# A Nanobody on a Tudor Domain: A Case Study in Molecular Recognition

The target is the TUDOR domain-containing protein annotated as hypervirulence associated, from Bacteria; the sequence shown may be one domain of a longer protein. Tudor domains are small folds built mostly from β-strands.

Target sequence: MSDNYNIGAKVKWKWGNGWGRGKVDDRFTEKVTRKIEGNEVTRNADNDNPAYLIKQEDGDRVLKSHSEIEKDS

The binder is a nanobody, a single antibody domain that recognizes its partner mainly through three loops, CDR1 to CDR3.

Starting binder sequence: QVKLEESGGGSVQTGGSLRLTCAASGRTFRLKVIGWFRQAPGKEREFVSGILLKGGLTGYADSVKGRFTISRDNAKNTVDLQMNSLKPEDTAIYYCAAAPYPDFYLDERYYKYWGQGTQVTVSS

Backbone model:
């Protein structure tokens, strides 16, 4: 089983030929929808594939499933 | 409240180059991503290239990697698409699009603002 990320964990995700990066602000194990910059973003979270609200260094936020991110060490 | 205007389209022969420009005006401070999409006759619109305005990450469809380069000029509020080594299959209407969300750059549903399109025609 993959380990869930804790609040404050550094994570990254593929963005083009590089990586988006940020820190976990929140974790959800149920379907979650957030309105971010005027867009409703939904993830179908569960215990096996949680969703995370992630804050980037510039203050922007993204909502990503566990399966869409990896540890940024 | 955001207007996008494409320019630089036209006709070239196979192997030629064109440079497209997307000019953004209006309330642009909330934009996070500028993308280029294209639609060939009889086909669905497809992602071509995108740029994350803060930090400058770029992405490209596999079909254009190594031939197209996306870049931006924040002072002019423009994003350019340099298209080199053009092929007949690049013939399409090219659209500039903008999104206020800094992810899902491949998904046209997240792009809130769209230009009118500019025609690119590549002949044999």
């Amino acid at each position: 089983m993959s380990d869930n990320y804790n609040i404050g964990a550094k994570v990254k995700w593929k963005w083009g030929n590089g990586w988006g990066r940020g820190k976990v602000d929140d974790r959800f194990t149920e379907k979650v929808t957030r309105k971010i910059e005027g867009n409703e973003v939904t993830r179908n979270a569960d215990n096996d594939n949680p969703a995370y609200l992630i804050k980037q260094e510039d203050g922007d936020r993204v909502l990503k499933s566990h399966s869409e991110i990896e540890k940024d060490s | 409240q955001v207007k996008l205007e494409e320019s630089g389209g036209g006709s070239v022969q196979t192997g030629g180059s064109l440079r497209l420009t997307c000019a953004a005006s209006g309330r642009t401070f909330r934009l996070k991503v500028i993308g280029w999409f294209r639609q060939a006759p009889g086909k669905e619109r497809e992602f071509v290239s995108g740029i994350l305005l803060k930090g400058g990450l770029t992405g490209y469809a596999d079909s254009v990697k190594g031939r197209f380069t996306i870049s931006r000029d924040n002072a002019k509020n423009t994003v350019d698409l340099q298209m080199n080594s053009l092929k007949p299959e690049d013939t399409a209407i090219y659209y500039c699009a903008a999104a206020p969300y800094p992810d899902f750059y491949l998904d046209e549903r997240y792009y809130k603002y769209w230009g009118q399109g500019t025609q690119v025609t590549v002949s044999s």

Residues are numbered sequentially along each chain, not by an antibody scheme. Every structure and every outcome described here is computed; nothing has been measured in an assay.

The site on the target mixes greasy and charged surface. Target W15 and G18 offer a nonpolar patch, as do target I36, V41 and V62. Around them lie acidic residues, D58 and D60, and basic ones, R43 and K64. In the starting model, binder V33, L52, L57 and Y105 gather on target W15. Binder K32 pairs with target D60, and binder D103 with target K64. Binder Y101 reaches the I36, V41 and V62 patch, while the backbone of binder T58 hydrogen-bonds to the backbone of target N17. Each mutant below is compared with the reference, the best design so far, which at first is the starting binder.

## 1. Y101H

Y101H, in CDR3, replaces tyrosine with histidine, and the mutant underperforms the reference in silico. In the reference, binder Y101 packs against target I36, V41 and V62, and its side chain hydrogen-bonds to the backbone of target L63. The model gives no reliable placement for the mutant, so the contacts of H101 cannot be read. A likely reason is that histidine, smaller and more polar, covers the nonpolar patch less well. The reference stays as it is.

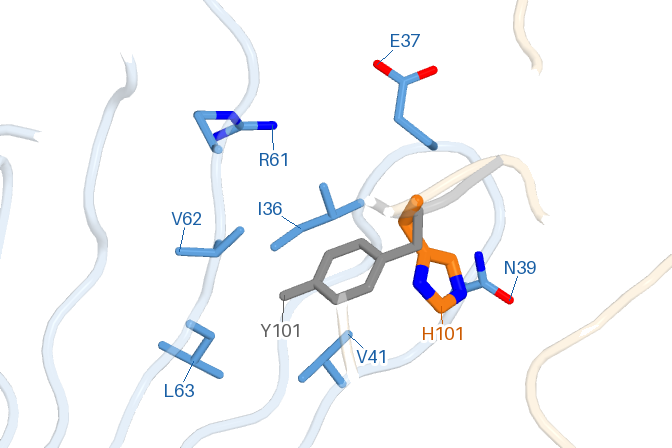
Close-up of Y101H laid onto the earlier design's pose, with the old side chain in gray, the new one in orange and target residues, including I36, V41, V62 and L63, in blue. In every panel, a dashed line is a polar contact in that particular model; some don't hold up in repeat predictions, and the text doesn't count them.

## 2. L106E

L106E, also in CDR3, exchanges a greasy side chain for an acidic one. The mutation is predicted to be advantageous, and the mutant becomes the new reference. Neither L106 nor E106 holds a steady contact with the target, so any benefit is indirect. The visible change is elsewhere: binder K54, which previously only packed against target D58, now also forms a salt bridge with it. Perhaps a charged side chain simply suits a position that makes no nonpolar contact with the target, but the model does not show how it would influence K54.

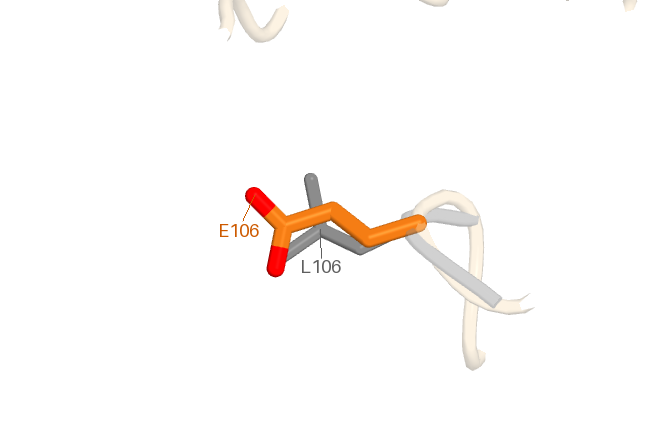
Close-up of L106E, where no target residue lies close enough to be drawn.

## 3. K54Y

K54Y, in CDR2, replaces the lysine at that salt bridge with tyrosine. The mutant falls far behind the reference in the prediction. Binder K54 both packs against target D58 and pairs with its negative charge; Y54 keeps the packing but has no charge to offer. The loss of that pairing is the likely reason, since an aromatic ring is a poor substitute for a positive charge beside an acid. The reference keeps its lysine.

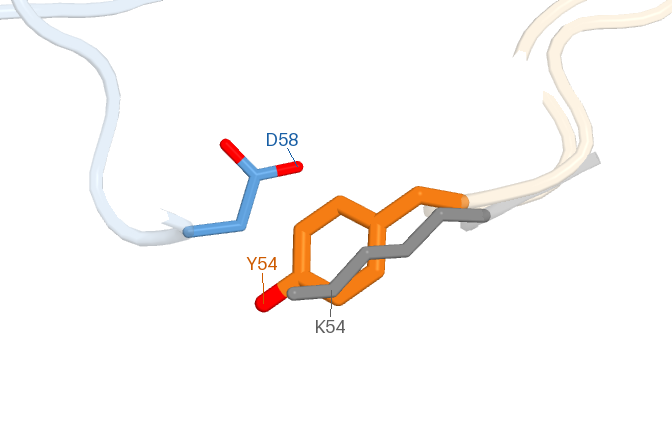
Close-up of K54Y beside target D58.

## 4. T58L

T58L, in CDR2, puts leucine in place of threonine, and it is predicted to be severely damaging. Binder T58 is tied to target N17 by hydrogen bonds from its backbone and from its side chain. Leucine cannot make the side-chain bond, and it sets a greasy group beside a polar asparagine, which probably accounts for at least part of the loss. The mutant's pose is too uncertain to show whether the backbone bonds survive. The mutation is not carried forward.

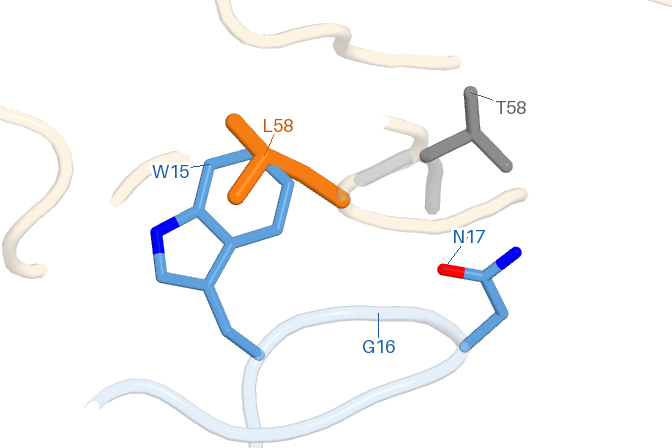
Close-up of T58L laid onto the earlier design's pose, with target W15, G16 and N17.

## 5. Y101G

Y101G returns to the CDR3 tyrosine and removes its side chain altogether. It underperforms by a wide margin in silico. Glycine can neither fill the patch formed by target I36, V41 and V62 nor supply the side-chain hydrogen bond to the backbone of target L63. No trustworthy pose emerges for this mutant either. Histidine at the same position also falls behind, though less severely and against an earlier reference; both results fit the inference that the tyrosine's size and partly greasy ring matter here. Y101 remains in the reference.

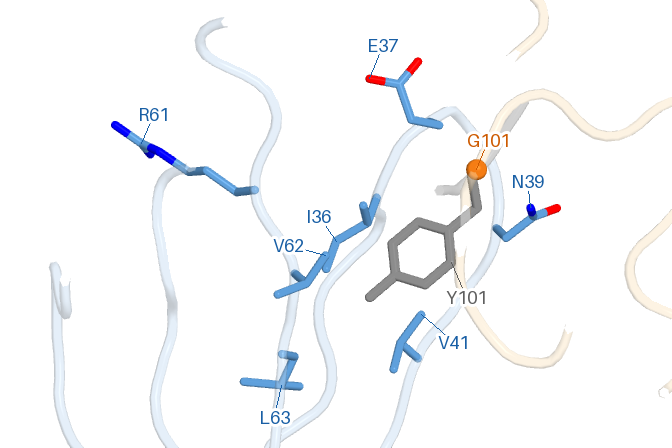
Close-up of Y101G, with target residues including I36, V41, V62 and L63.

## 6. D103E

D103E, in CDR3, keeps the negative charge and lengthens the side chain by one carbon. Conservative as it looks, the mutation is predicted to be strongly harmful. Binder D103 packs against target K64 and forms a salt bridge with it. E103 keeps the salt bridge and adds contacts with target W13 and V62, including a hydrogen bond to W13. Meanwhile, binder P102 loses its packing against target D60. The extra length may disturb the neighboring part of the loop, but the contacts alone do not explain so large a drop. The reference retains aspartate.

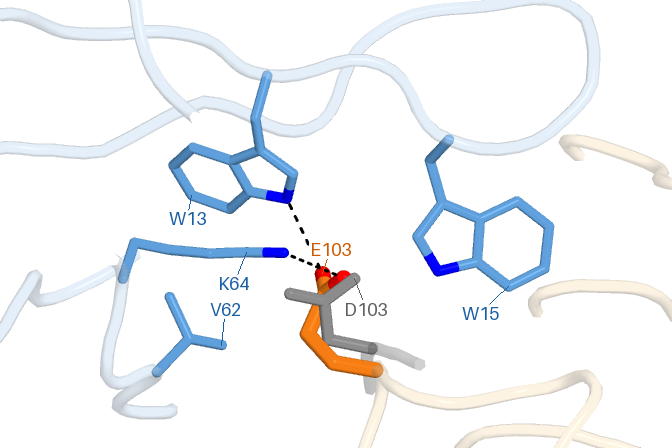
Close-up of D103E, with target W13, W15, V62 and K64.

## 7. L57H

L57H, in CDR2, replaces leucine with histidine, and the mutant comes out far behind in the prediction. Binder L57 sits against target W15 and G18, a nonpolar part of the site. Histidine is more polar and probably a weaker match for the tryptophan's greasy surface. Because the model does not place the mutant with confidence, its actual contacts remain unknown. Leucine stays.

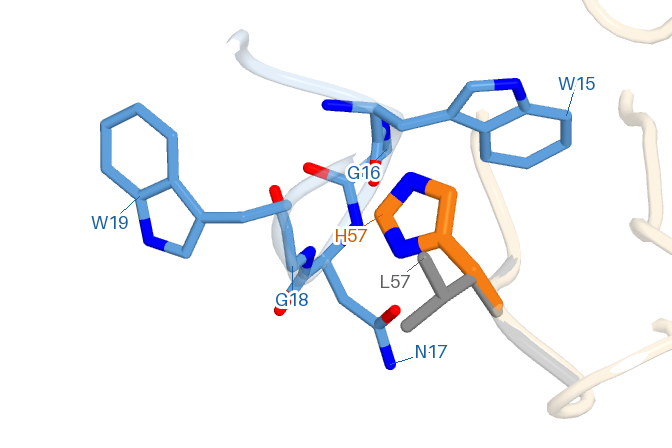
Close-up of L57H laid onto the earlier design's pose, with target residues including W15 and G18.

## 8. P100L

P100L, in CDR3, exchanges a rigid proline for a flexible leucine. The mutant outperforms the reference in silico and takes its place. The contacts offer little explanation: both P100 and L100 graze target E37 and N39 and do no more than that. Leucine's greater freedom to adjust may help, but this is only a guess. From here on, the reference carries L100 together with E106.

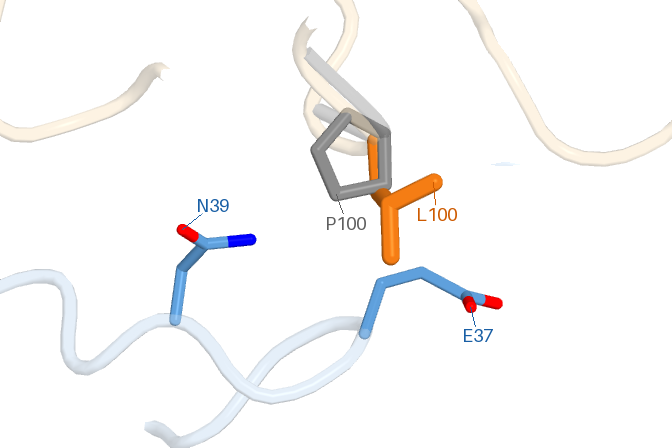
Close-up of P100L, with target E37 and N39.

## 9. K32R

K32R, in CDR1, swaps one positively charged side chain for another, and the prediction shows no meaningful change. Binder K32 packs against target D60 and forms a salt bridge with it, and R32 does the same. The shared positive charge plausibly explains why the mutation is tolerated. With nothing gained, the reference keeps lysine.

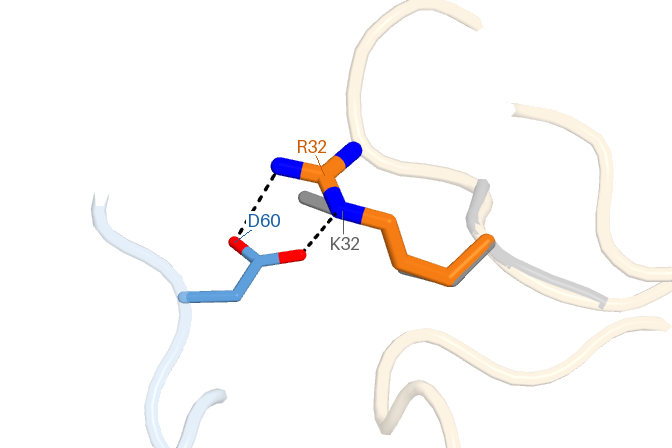
Close-up of K32R beside target D60.

## 10. R30K

R30K is a second charge-preserving swap in CDR1, this time from arginine to lysine. It too is predicted to be harmless, with the mutant level with the reference. Here, though, the contacts differ: binder R30 forms a salt bridge with target E37, whereas K30 holds no steady contact with the target. The likely inference is that this salt bridge adds little to the predicted binding. R30 stays in the reference.

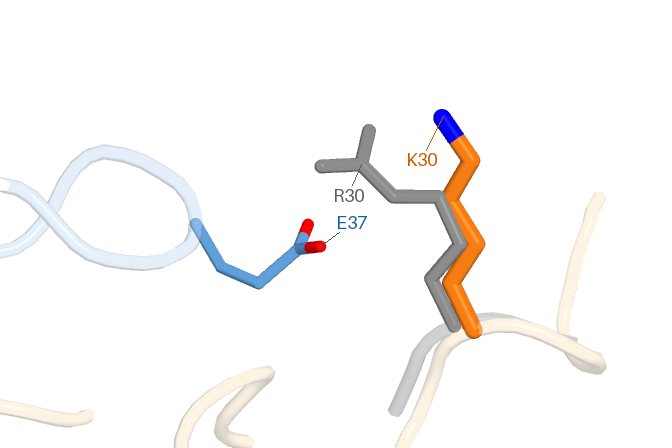
Close-up of R30K near target E37.

## 11. L57W

L57W revisits the CDR2 leucine with the largest aromatic side chain. The mutation is predicted to be highly damaging. In the current reference, binder L57 packs against target W15, G18 and W19. Tryptophan is greasy enough for these neighbors but much bulkier, so poor fit is a reasonable suspicion. The mutant's pose is not reliable enough to confirm it. L57 is retained.

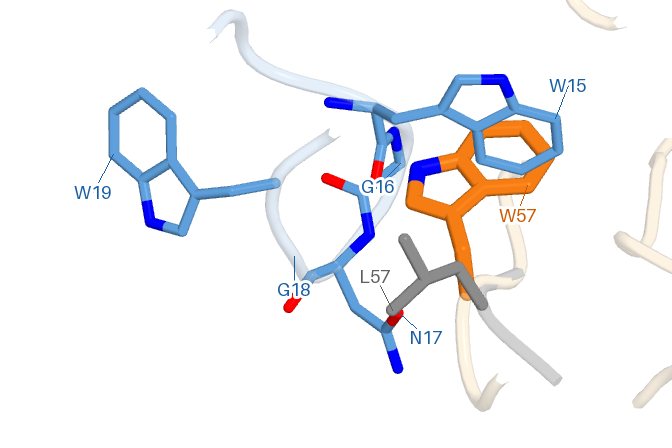
Close-up of L57W laid onto the earlier design's pose, with target residues including W15, G18 and W19.

## 12. L57F

L57F places a smaller, wholly nonpolar ring at the same CDR2 position. Again the mutant lags far behind the reference in silico. The leucine it replaces lies against target W15, G18 and W19. Phenylalanine matches their nonpolar character, so polarity cannot be the objection; its greater bulk may be, at least in this version of the binder. The placement is once more uncertain, and the reference does not change.

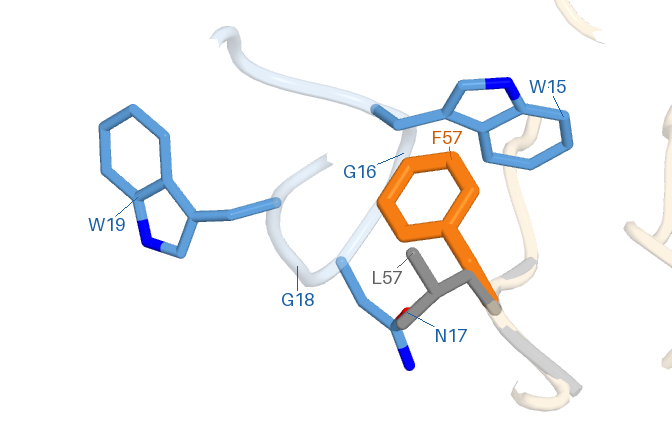
Close-up of L57F laid onto the earlier design's pose, with target residues including W15, G18 and W19.

## 13. L57Y

L57Y adds a hydroxyl group to that ring, and the outcome is likewise predicted to be very harmful. Binder L57 makes the same contacts with target W15, G18 and W19 as before, while Y57 has no dependable pose. Like the other two aromatics, tyrosine is bulkier than leucine, which may again be the difficulty. The reference keeps leucine.

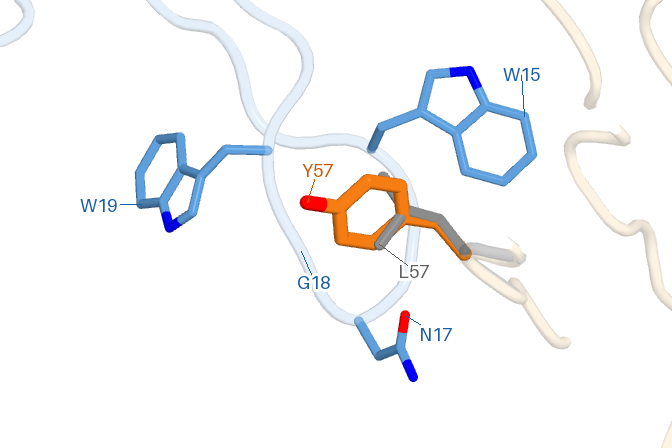
Close-up of L57Y laid onto the earlier design's pose, with target W15, N17, G18 and W19.

## 14. Y110W

Y110W, late in CDR3, replaces tyrosine with the larger tryptophan. The mutant comes out behind the reference in the prediction. Binder Y110 packs against target N39; W110 does so too and also reaches target V41. Yet binder K54 loses its salt bridge with target D58, and binder P102 its packing against target D60. The added nonpolar contact probably does not make up for these losses. Y110 stays.

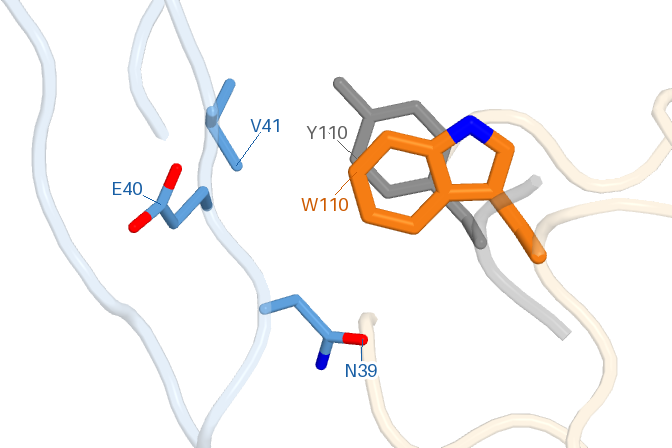
Close-up of Y110W, with target N39, E40 and V41.

## 15. G55N

G55N, in CDR2, gives a bare glycine position a polar side chain. The mutation is predicted to be helpful, and the mutant becomes the reference. Neither G55 nor N55 steadily touches the target. The change appears next door, where binder K54 gains a hydrogen bond to target Q56 and a salt bridge with target D60. A better-engaged lysine among acidic residues is a plausible reason for the gain, though how N55 brings it about is not visible.

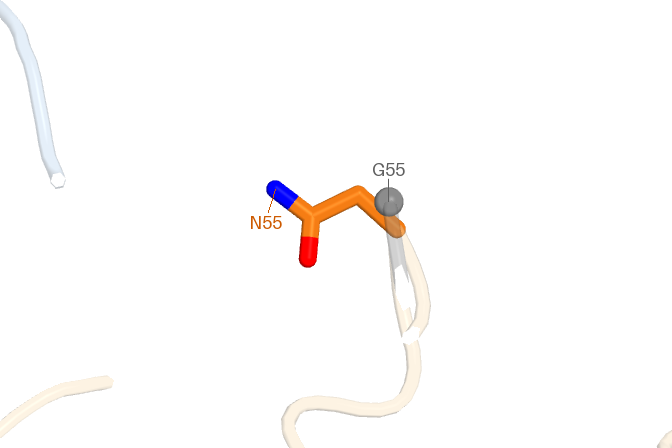
Close-up of G55N, where no target residue lies close enough to be drawn.

## 16. F104G

F104G, in CDR3, strips away a large aromatic side chain. The mutant outperforms the reference in silico and replaces it. Binder F104 packs against target R43 and K64, while G104 makes no steady contact; binder K54 also stops packing against target D58. Contacts are lost and none is gained, so they do not explain the improvement. One cautious reading is that a greasy ring beside two charged side chains was contributing little.

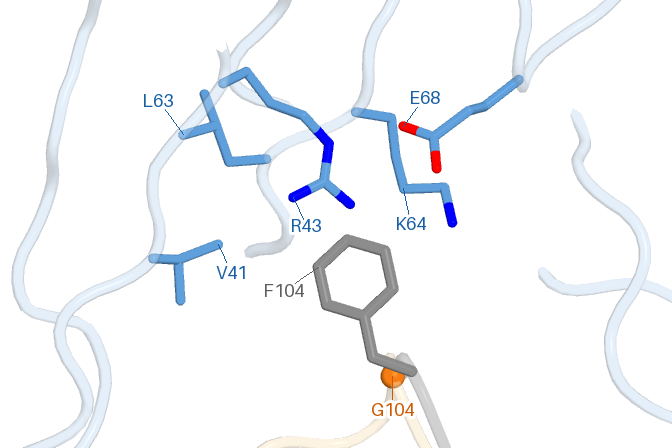
Close-up of F104G, with target residues including R43 and K64.

## 17. P102Y

P102Y, in CDR3, replaces a compact proline with a large aromatic residue, and it is predicted to be severely damaging. Binder P102 packs against target D60, and its backbone hydrogen-bonds to target W15. Y102 keeps that backbone bond and packs against target W13, W15, Q56 and V62, but no longer against D60. More contact does not mean a better prediction here. The tyrosine's bulk may strain a crowded spot, although the contacts do not prove it. Proline remains.

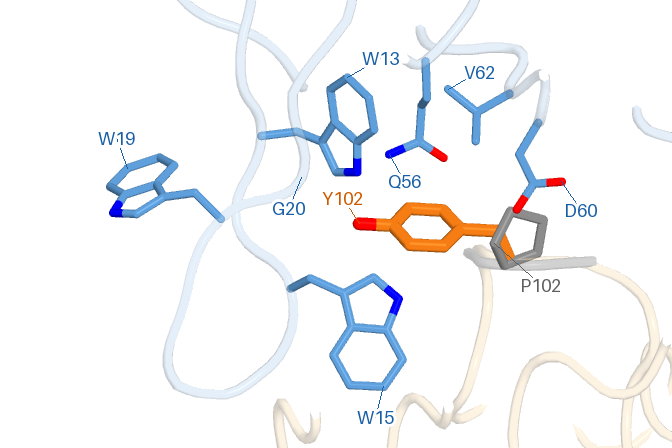
Close-up of P102Y, with target residues including W13, W15, Q56, D60 and V62.

## 18. L57F

L57F is tried again, now in a reference that also carries N55 and G104. This time the mutation is predicted to be tolerated, with no clear difference from leucine. Binder L57 packs against target W15 and G18; F57 keeps both contacts and adds target W19, in a pose that can be read. A nonpolar ring suits these neighbors, and the changed background apparently accommodates it, though whether N55, G104 or both are responsible is not isolated. The reference keeps leucine.

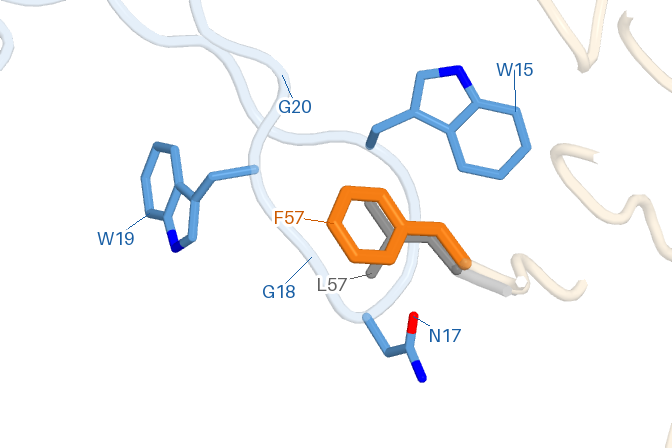
Close-up of L57F, with target W15, N17, G18, W19 and G20.

## 19. K112N

K112N, at the end of CDR3, replaces a charged side chain with a shorter polar one. The mutant performs on a par with the reference in silico. Binder K112 has no steady partner on the target, whereas N112 forms a hydrogen bond to target N39. That single polar contact apparently adds little, perhaps because water can satisfy the same groups. The mutation is not adopted.

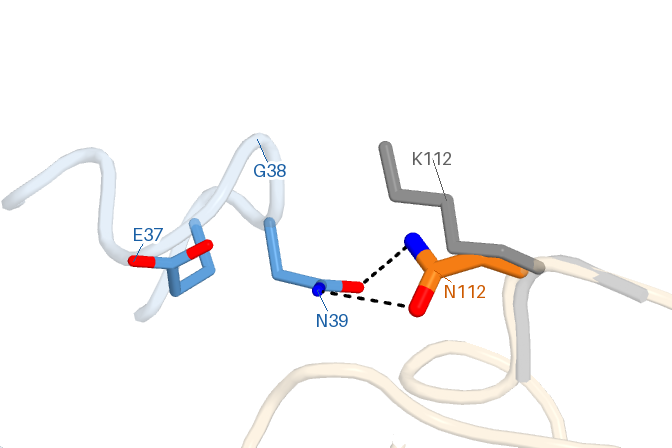
Close-up of K112N, with target E37, G38 and N39.

## The final design and what the target wants

The best design overall is the reference that emerges from F104G. It combines G55N, P100L, F104G and L106E, and it is predicted to be far better than the starting binder, with a confidently modelled interface.

Final binder sequence: QVKLEESGGGSVQTGGSLRLTCAASGRTFRLKVIGWFRQAPGKEREFVSGILLKNGLTGYADSVKGRFTISRDNAKNTVDLQMNSLKPEDTAIYYCAAALYPDGYEDERYYKYWGQGTQVTVSS

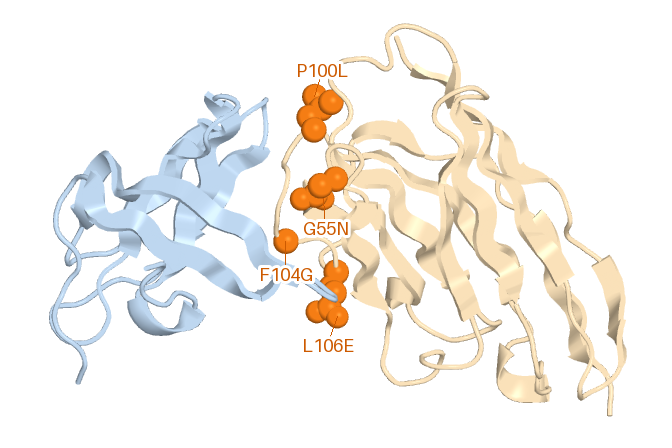
The whole final complex, with the target in pale blue, the binder in pale orange and the side chains that differ from the start as orange spheres.

The predictions favor a binder that meets this target with a nonpolar center and well-placed charges around it. At binder position 57, against target W15 and G18, they favor leucine. Histidine, tryptophan and tyrosine fare badly there, and phenylalanine is acceptable only in the later background. At position 101, tyrosine is favored for the patch of target I36, V41 and V62; both histidine and glycine fall behind.

The acidic side of the site, target D58 and D60, calls for positive charge. Position 54 wants lysine rather than tyrosine, and position 32 accepts either lysine or arginine. Facing target K64, position 103 favors aspartate, and even glutamate is heavily penalized, so the right charge is not sufficient by itself. Threonine at position 58, bonded to target N17, should not give way to leucine.

Bulk deserves caution. Larger aromatics at positions 102 and 110 gain contacts yet lose ground in the prediction, and glycine is preferred to phenylalanine at position 104. Some helpful changes, at positions 55 and 106, never steadily touch the target, and the one at position 100 touches it only lightly when introduced, so their reasons remain uncertain. Conversely, a new or lost polar contact may hardly matter, as positions 112 and 30 suggest. The predictions therefore favor protecting the central contacts and judging each mutation by its effect on the whole interface, not by the number of contacts it adds.